# Nanobody mutations against 6-pyruvoyl tetrahydrobiopterin synthase

The target is 6-pyruvoyl tetrahydrobiopterin synthase from Astigmata, a group of mites. No nanobody here has been made or assayed, so all structures and outcomes are computed.

Target sequence: MSTIKPLIYLTRIEKFSSAHRLFNQHYNDERKNVDTFGKCTNIHGHNYTLEVTIKGPVNERTGMVMNIVDLKKIIEDNVLNLLDHKYIDKDVEYFFDNGQSPVISTSENICIFIWQQIVKHLPNTVKLHCIKLHETDKNKVKYYGESV

Starting nanobody: QVQLVESGGGVVQPGRSLRLSCAASGSIDDNFILGWYRQAPGKQRELVASITVFVNLKNYADSVKGRFTISRDNSKNTMYLQMNSLKPEDTAVYYCYARRYSTSAGRRSKGESYWGQGTQVTVSS

Modelled complex:
Amino acid sequence: MSTIKPLIYLTRIEKFSSAHRLFNQHYNDERKNVDTFGKCTNIHGHNYTLEVTIKGPVNERTGMVMNIVDLKKIIEDNVLNLLDHKYIDKDVEYFFDNGQSPVISTSENICIFIWQQIVKHLPNTVKLHCIKLHETDKNKVKYYGESV
Amino acid sequence: QVQLVESGGGVVQPGRSLRLSCAASGSIDDNFILGWYRQAPGKQRELVASITVFVNLKNYADSVKGRFTISRDNSKNTMYLQMNSLKPEDTAVYYCYARRYSTSAGRRSKGESYWGQGTQVTVSS
């Protein structure tokens, strides 16, 4: 077998709609939330665009990095079914713990959570490269699974 | 299933440091959030610092930010709170905390939260 194979980056794009607010239940000063988050302390919604990028060699028998139908199902089962048409701060346990959760539903934290939800379900033949989350057409975050 | 034991509390002068430890017995998987809470007399229990197990995402209460540092040692199943520049207002019982969250759609976890018994920290002249 050849030890040299092209490395391909494959992106699947999905959309979902969620409501949330930015509110830290652990601030000591009631005004701190408004000072920190402004209008985002009120419940509001976004139409998110999610880009999931994996990388890997082309499978010799199929001609694919990964079957895109399988990638679609992983995203649906582990991300969209949790987030789409949901109030994130009430319906998603990672972000809701009845006053005990310290994780605020920022786009950054949602992006990291989506990485967690996808990375452990991918086949060993591919790697998760990037999660890119568009909160609006002007606001987006990316996560490469990296730490400082 | 998870037991948490705090240590490292004591009496110190303002401006000094203490390091709290929280030893966990039992399995801590990636679906946990860990943290330190404190309760001063006559006050409600409040979050001091938290850390997610999956990516070590840290969060701090405003009153301790820049002075306290949360960390983990996976090899020892232990979480730490380094408390620098201590103030009398930091006097409280400090509790170690762990919570497991569900990552499955349409299924609710039983809400497994675990608390240590607490360790007293007293900051006085």
């Amino acid at each position: 077998m050849s030890t040299i194979k092209p490395l391909i980056y494959l992106t699947r794009i999905e959309k979902f709609s969620s409501a949330h607010r930015l509110f830290n239940q652990h601030y000591n000063d009631e005004r701190k939330n408004v000072d920190t988050f402004g209008k985002c302390t009120n419940i509001h919604g976004h139409n998110y665009t999610l880009e999931v990028t994996i990388k890997g060699p082309v499978n010799e028998r199929t001609g694919m990095v990964m079957n895109i139908v399988d990638l679609k199902k992983i995203i649906e089962d582990n991300v969209l079914n949790l987030l789409d048409h949901k109030y994130i701060d009430k319906d998603v346990e990672y972000f809701f713990d009845n006053g005990q959760s310290p994780v605020i539903s920022t786009s950054e934290n949602i992006c990291i959570f989506i990485w967690q939800q996808i990375v452990k379900h991918l086949p060993n033949t591919v790697k998760l490269h990037c999660i890119k989350l568009h909160e609006t057409d002007k606001n987006k975050v990316k996560y490469y699974g990296e730490s400082v | 299933q998870v037991q948490l034991v705090e240590s490292g509390g004591g009496v110190v002068q303002p401006g000094r440091s203490l390091r709290l430890s929280c030893a966990a017995s039992g399995s801590i998987d990636d679906n946990f959030i860990l943290g330190w809470y404190r309760q001063a007399p006559g006050k409600q229990r409040e979050l001091v610092a938290s850390i997610t197990v999956f990516v070590n995402l840290k969060n701090y209460a405003d009153s301790v930010k820049g002075r306290f540092t949360i960390s983990r040692d996976n090899s020892k199943n232990t979480m730490y709170l380094q408390m620098n520049s201590l103030k009398p207002e930091d006097t409280a019982v400090y509790y170690c905390y762990a919570r497991r969250y569900s990552t499955s759609a349409g299924r609710r976890s039983k809400g497994e939260s675990y608390w240590g018994q607490g360790t007293q920290v007293t900051v006085s002249s």

Numbering is sequential along each chain, with no antibody scheme. The target's site includes helical residues N81, L82, E93, Y94 and much of I112 to K120, plus loops bearing H26, Y27 and Q100 to V103. The nanobody meets it with all three CDRs and some framework.

Each mutant is built on and compared with the incumbent, the best design so far. Only improvements carry forward.

## I33→F/Y101→T

Predicted binding is greatly reduced, and no reliable pose emerges. In the incumbent, CDR1's I33 rests on target P102, while CDR3's Y101 lies against target E93 and Y94 and hydrogen-bonds to Q116. Either added bulk at 33 or the missing ring at 101 could be responsible.

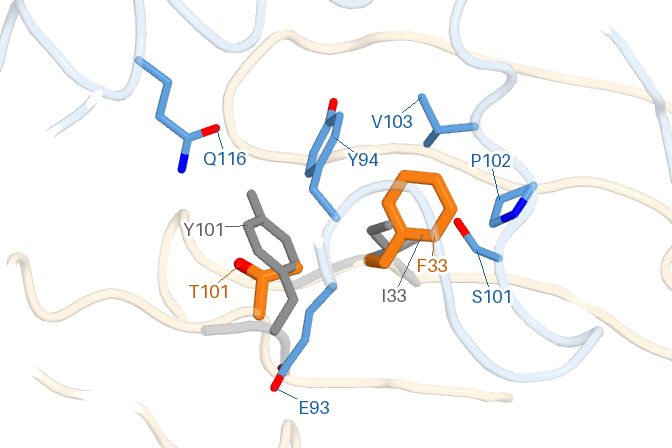
I33→F/Y101→T laid onto the incumbent's pose near target E93, Y94, P102 and Q116, with old side chains gray, new ones orange and target residues blue. Dashes in these pictures mark polar contacts in a single prediction; the description keeps to bonds found in a majority of the models.

## Y101→W

This mutation reduces predicted binding. Tryptophan keeps the packing on target E93 and Y94 and extends it to F113, Q116 and Q117, but loses the hydrogen bond to Q116. The wider ring apparently cannot make up for tyrosine's polar contact.

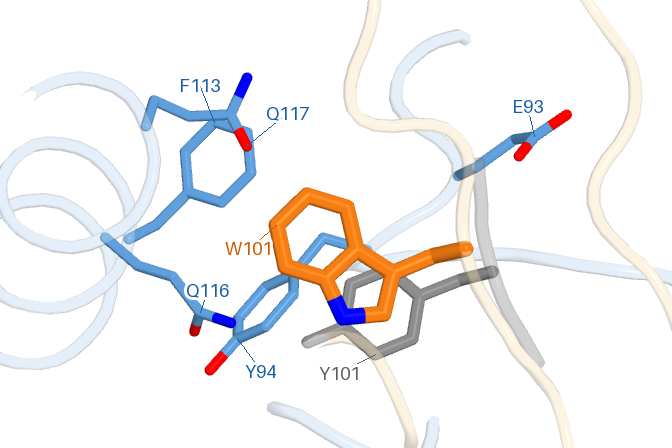
Y101→W with target E93, Y94, F113, Q116 and Q117.

## T103→S

Predicted binding is reduced. This CDR3 residue keeps its backbone hydrogen bond to target Q117 but, without threonine's methyl, stops packing there. CDR2 also loses contacts with target W115 and I112, suggesting that the methyl helps seat the nanobody.

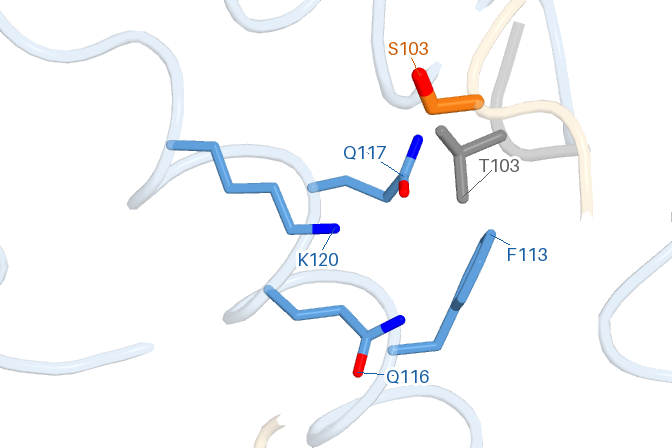
T103→S with target F113, Q116, Q117 and K120.

## A105→P

Predicted binding is essentially unchanged, so the incumbent stays. Proline sits against target N81 and L82 as alanine does, although nanobody T103 loses its backbone hydrogen bond to target Q117. This part of CDR3 seems to tolerate a compact, rigid residue.

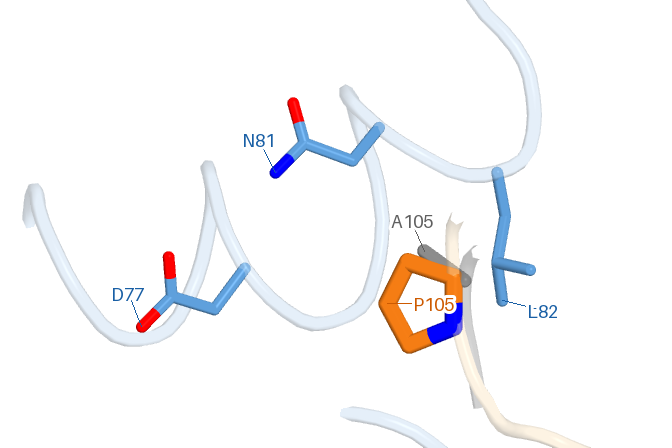
A105→P with target N81 and L82.

## Y101→D

Predicted binding falls sharply, with no dependable pose. Aspartate removes the ring that lies on target E93 and Y94 and is probably too short to reach Q116. Its negative charge may also repel E93.

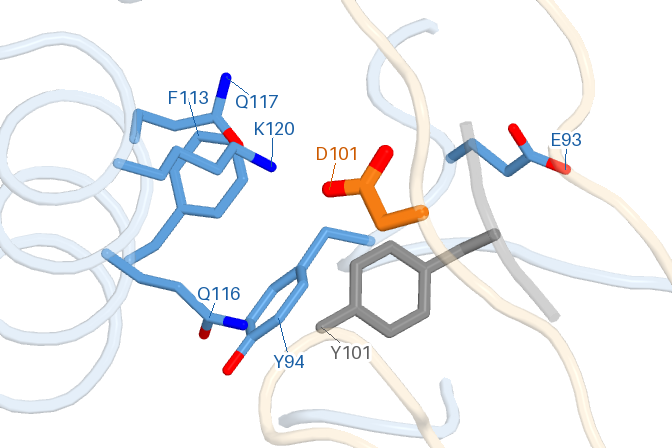
Y101→D with target E93, Y94 and Q116.

## N31→Q

The mutant has reduced predicted binding. In CDR1, asparagine hydrogen-bonds to both target Q116 and K120, whereas glutamine keeps only K120. The extra methylene probably carries the amide out of position to bridge the two.

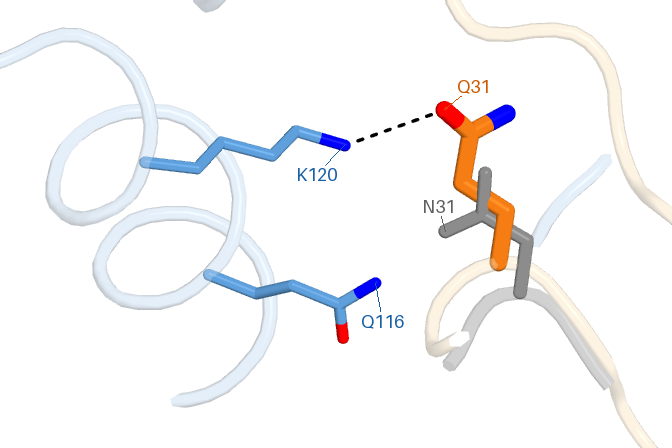
N31→Q with target Q116 and K120.

## A105→M

Predicted binding is reduced. Methionine still touches target N81 but loses alanine's contact with L82. Given that proline is tolerated, this spot appears to suit a compact side chain better than a long, flexible one.

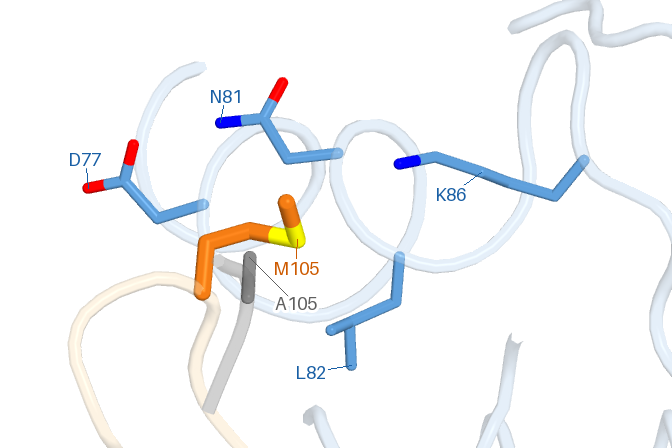
A105→M with target N81 and L82.

## I33→S/S109→M

Together these mutations reduce predicted binding. Serine only grazes target P102, where isoleucine offers a nonpolar surface. In CDR3, M109 lacks the backbone hydrogen bond that S109 makes to target E93. Either loss could matter.

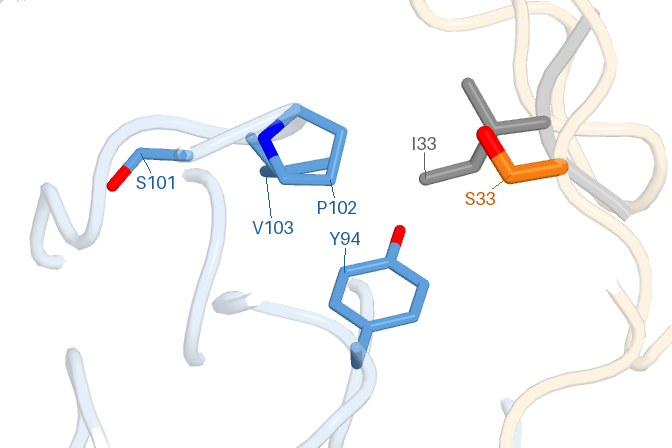
I33→S with target Y94, S101, P102 and V103.

## S104→R/S113→N

Predicted binding is improved, and this mutant becomes the incumbent. Both positions are in CDR3. Like serine, R104 only brushes target L82, while N113 comes just within reach of target D97, where serine has no lasting contact. These marginal contacts do not explain the gain, and neither mutation can be credited alone.

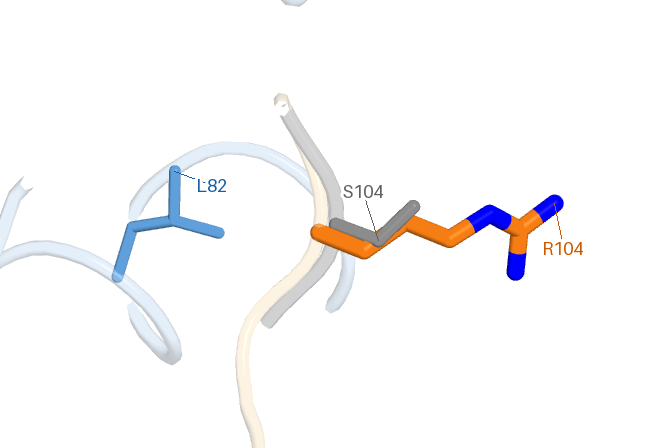
S104→R with target L82.

## T52→I/F54→L

A large reduction in predicted binding follows, and the pose becomes uncertain. In the incumbent's CDR2, T52 skims target Y94 and V103, while F54 lies across W115, Q116 and V119. Leucine may cover that helical surface less well, though the bulkier I52 could also be at fault.

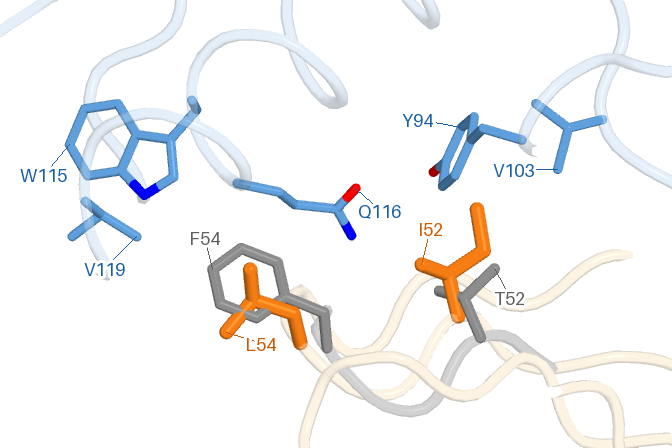
T52→I/F54→L with target Y94, V103, W115, Q116 and V119.

## R99→F

This CDR3 mutation improves predicted binding and is carried forward. Arginine's salt bridge to target D97 and hydrogen bond to the E93 backbone give way to a ring resting on target S101. Nanobody I33 gains contact with target S101, and nanobody T52 with target Y94. Closer packing here seems to outweigh the lost charge pair.

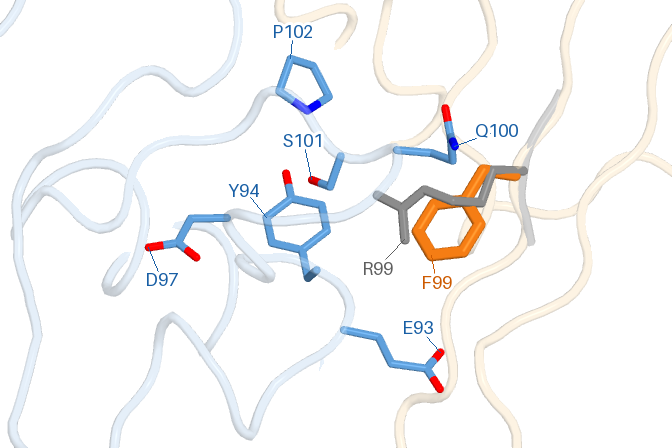
R99→F with target E93, D97, Q100 and S101.

## G111→F

Predicted binding is greatly reduced, and the model finds no convincing pose. In the incumbent, this CDR3 glycine hydrogen-bonds through its backbone to target E93. A large ring may not fit among the present neighbours.

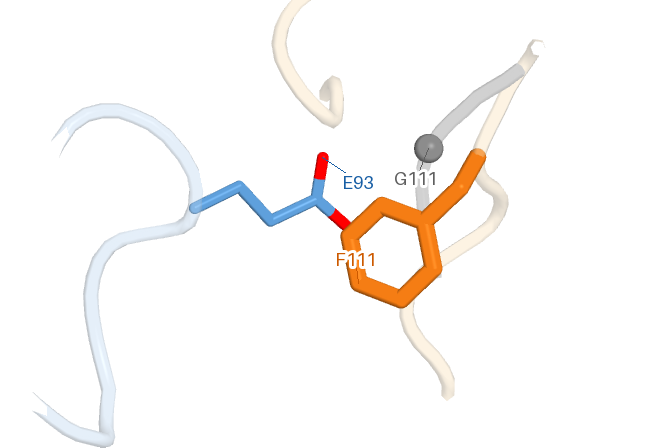
G111→F laid onto the incumbent's pose, with target E93.

## Y101→H/S102→H

The pair reduces predicted binding steeply. H101 stays against target E93 and Y94 but makes no hydrogen bond to Q116. In CDR3, H102 keeps serine's backbone bond to target E93 and adds packing on it. The missing Q116 bond echoes Y101→W, though the two histidines' effects cannot be separated.

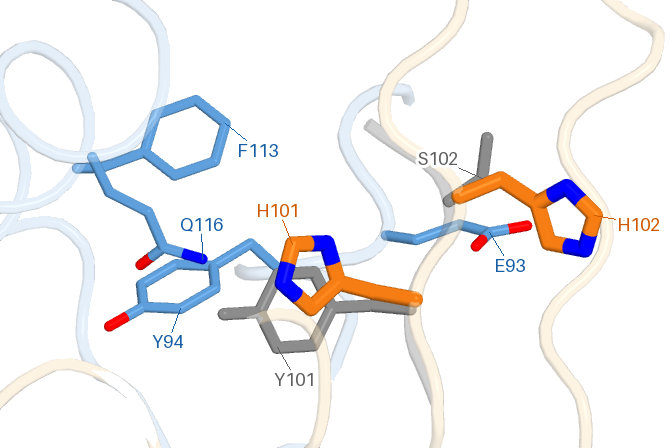
Y101→H/S102→H with target E93, Y94, F113 and Q116.

## I33→D/F99→L

Predicted binding is much reduced, leaving no trustworthy pose. The incumbent's I33 contacts target Y94, S101 and P102, and its F99 also rests on S101. Burying a charge in this cluster is probably costly, and losing the ring may add to the damage.

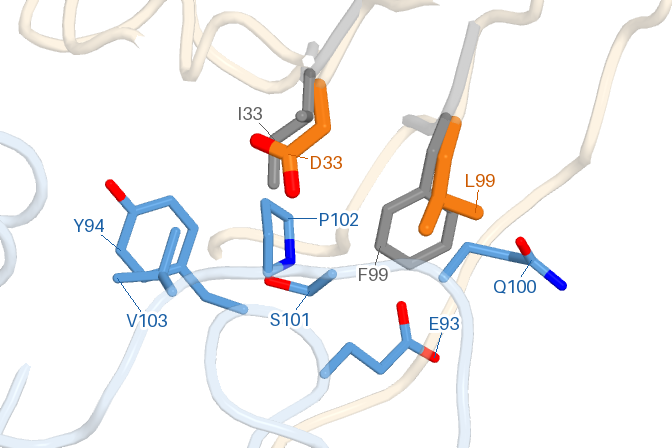
I33→D/F99→L laid onto the incumbent's pose, with target Y94, S101 and P102.

## V55→I/Y101→W

These mutations greatly reduce predicted binding. In CDR2, isoleucine meets target I112 just as valine does. W101 again gains packing on target F113 and loses the hydrogen bond to Q116, while nanobody T103 parts from target Q117. Tryptophan is the likelier cause given its earlier result, but I55 may contribute.

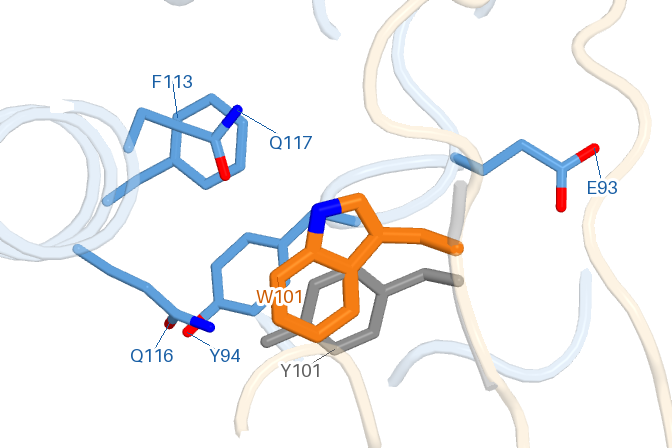
Y101→W with target E93, Y94, F113, Q116 and Q117.

## Y97→K/G111→F

Predicted binding is improved, making this the new incumbent. At the base of CDR3, K97 replaces tyrosine's packing on target Q100 with a hydrogen bond to its backbone. F111 trades glycine's backbone bond for packing on target E93, F96 and Q100, and nanobody R107 gains a salt bridge to target D91.

G111→F alone sharply reduces predicted binding in the same incumbent, so the slimmer, flexible lysine may make room for the ring. Y97→K is not tried by itself.

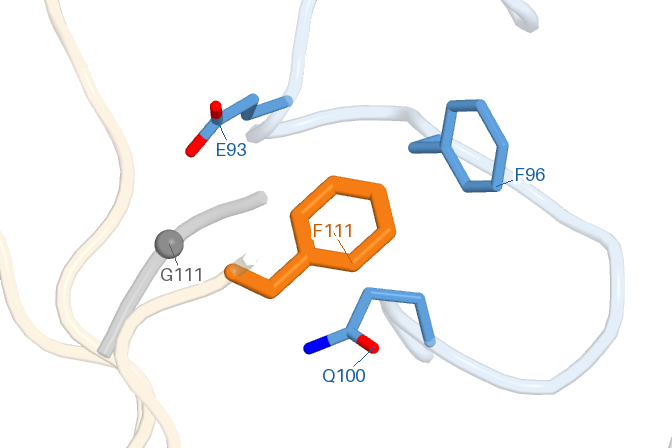
G111→F with target E93, F96 and Q100.

## The resulting design

The best design carries Y97→K/R99→F/S104→R/G111→F/S113→N, all in CDR3. Its predicted binding is greatly improved over the start, and its interface is modelled with confidence.

Final nanobody: QVQLVESGGGVVQPGRSLRLSCAASGSIDDNFILGWYRQAPGKQRELVASITVFVNLKNYADSVKGRFTISRDNSKNTMYLQMNSLKPEDTAVYYCKAFRYSTRAGRRSKFENYWGQGTQVTVSS

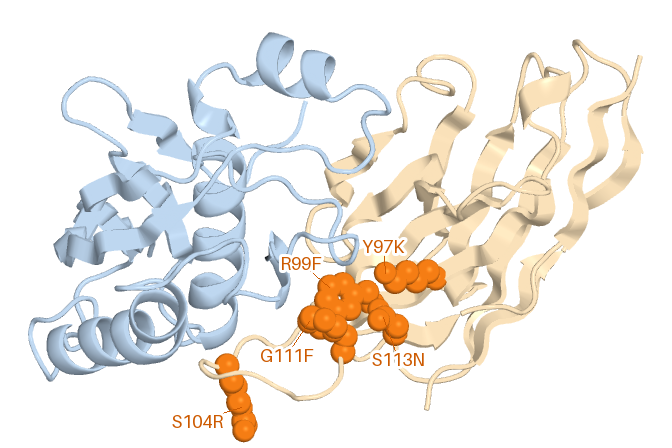
The final complex, with the target pale blue, the nanobody pale orange and side chains that differ from the start as orange spheres.

## What the predictions favor

On the target helix bearing Q116, the predictions favor keeping nanobody N31 and Y101, which both hydrogen-bond to that glutamine, and T103, with its methyl against Q117. Every mutant that replaces Y101 fares worse. Nanobody I33 on target Y94 and P102, and nanobody F54 on target W115 and V119, also look worth keeping as hydrophobic contacts, though both are changed only in double mutants.

Around target E93, F96 and Q100, the models favor aromatic packing from nanobody F99 and F111, the latter only alongside K97. Salt bridges from nanobody R107, R108 and D62 to target D91, E93 and K32, respectively, appear in the final model but are not probed by mutation. R104 and N113 are supported only as a pair.

The predictions argue against acidic residues at nanobody positions 33 and 101, a longer amide at 31, a long side chain at 105, and extra ring area at 101 that costs the hydrogen bond to target Q116.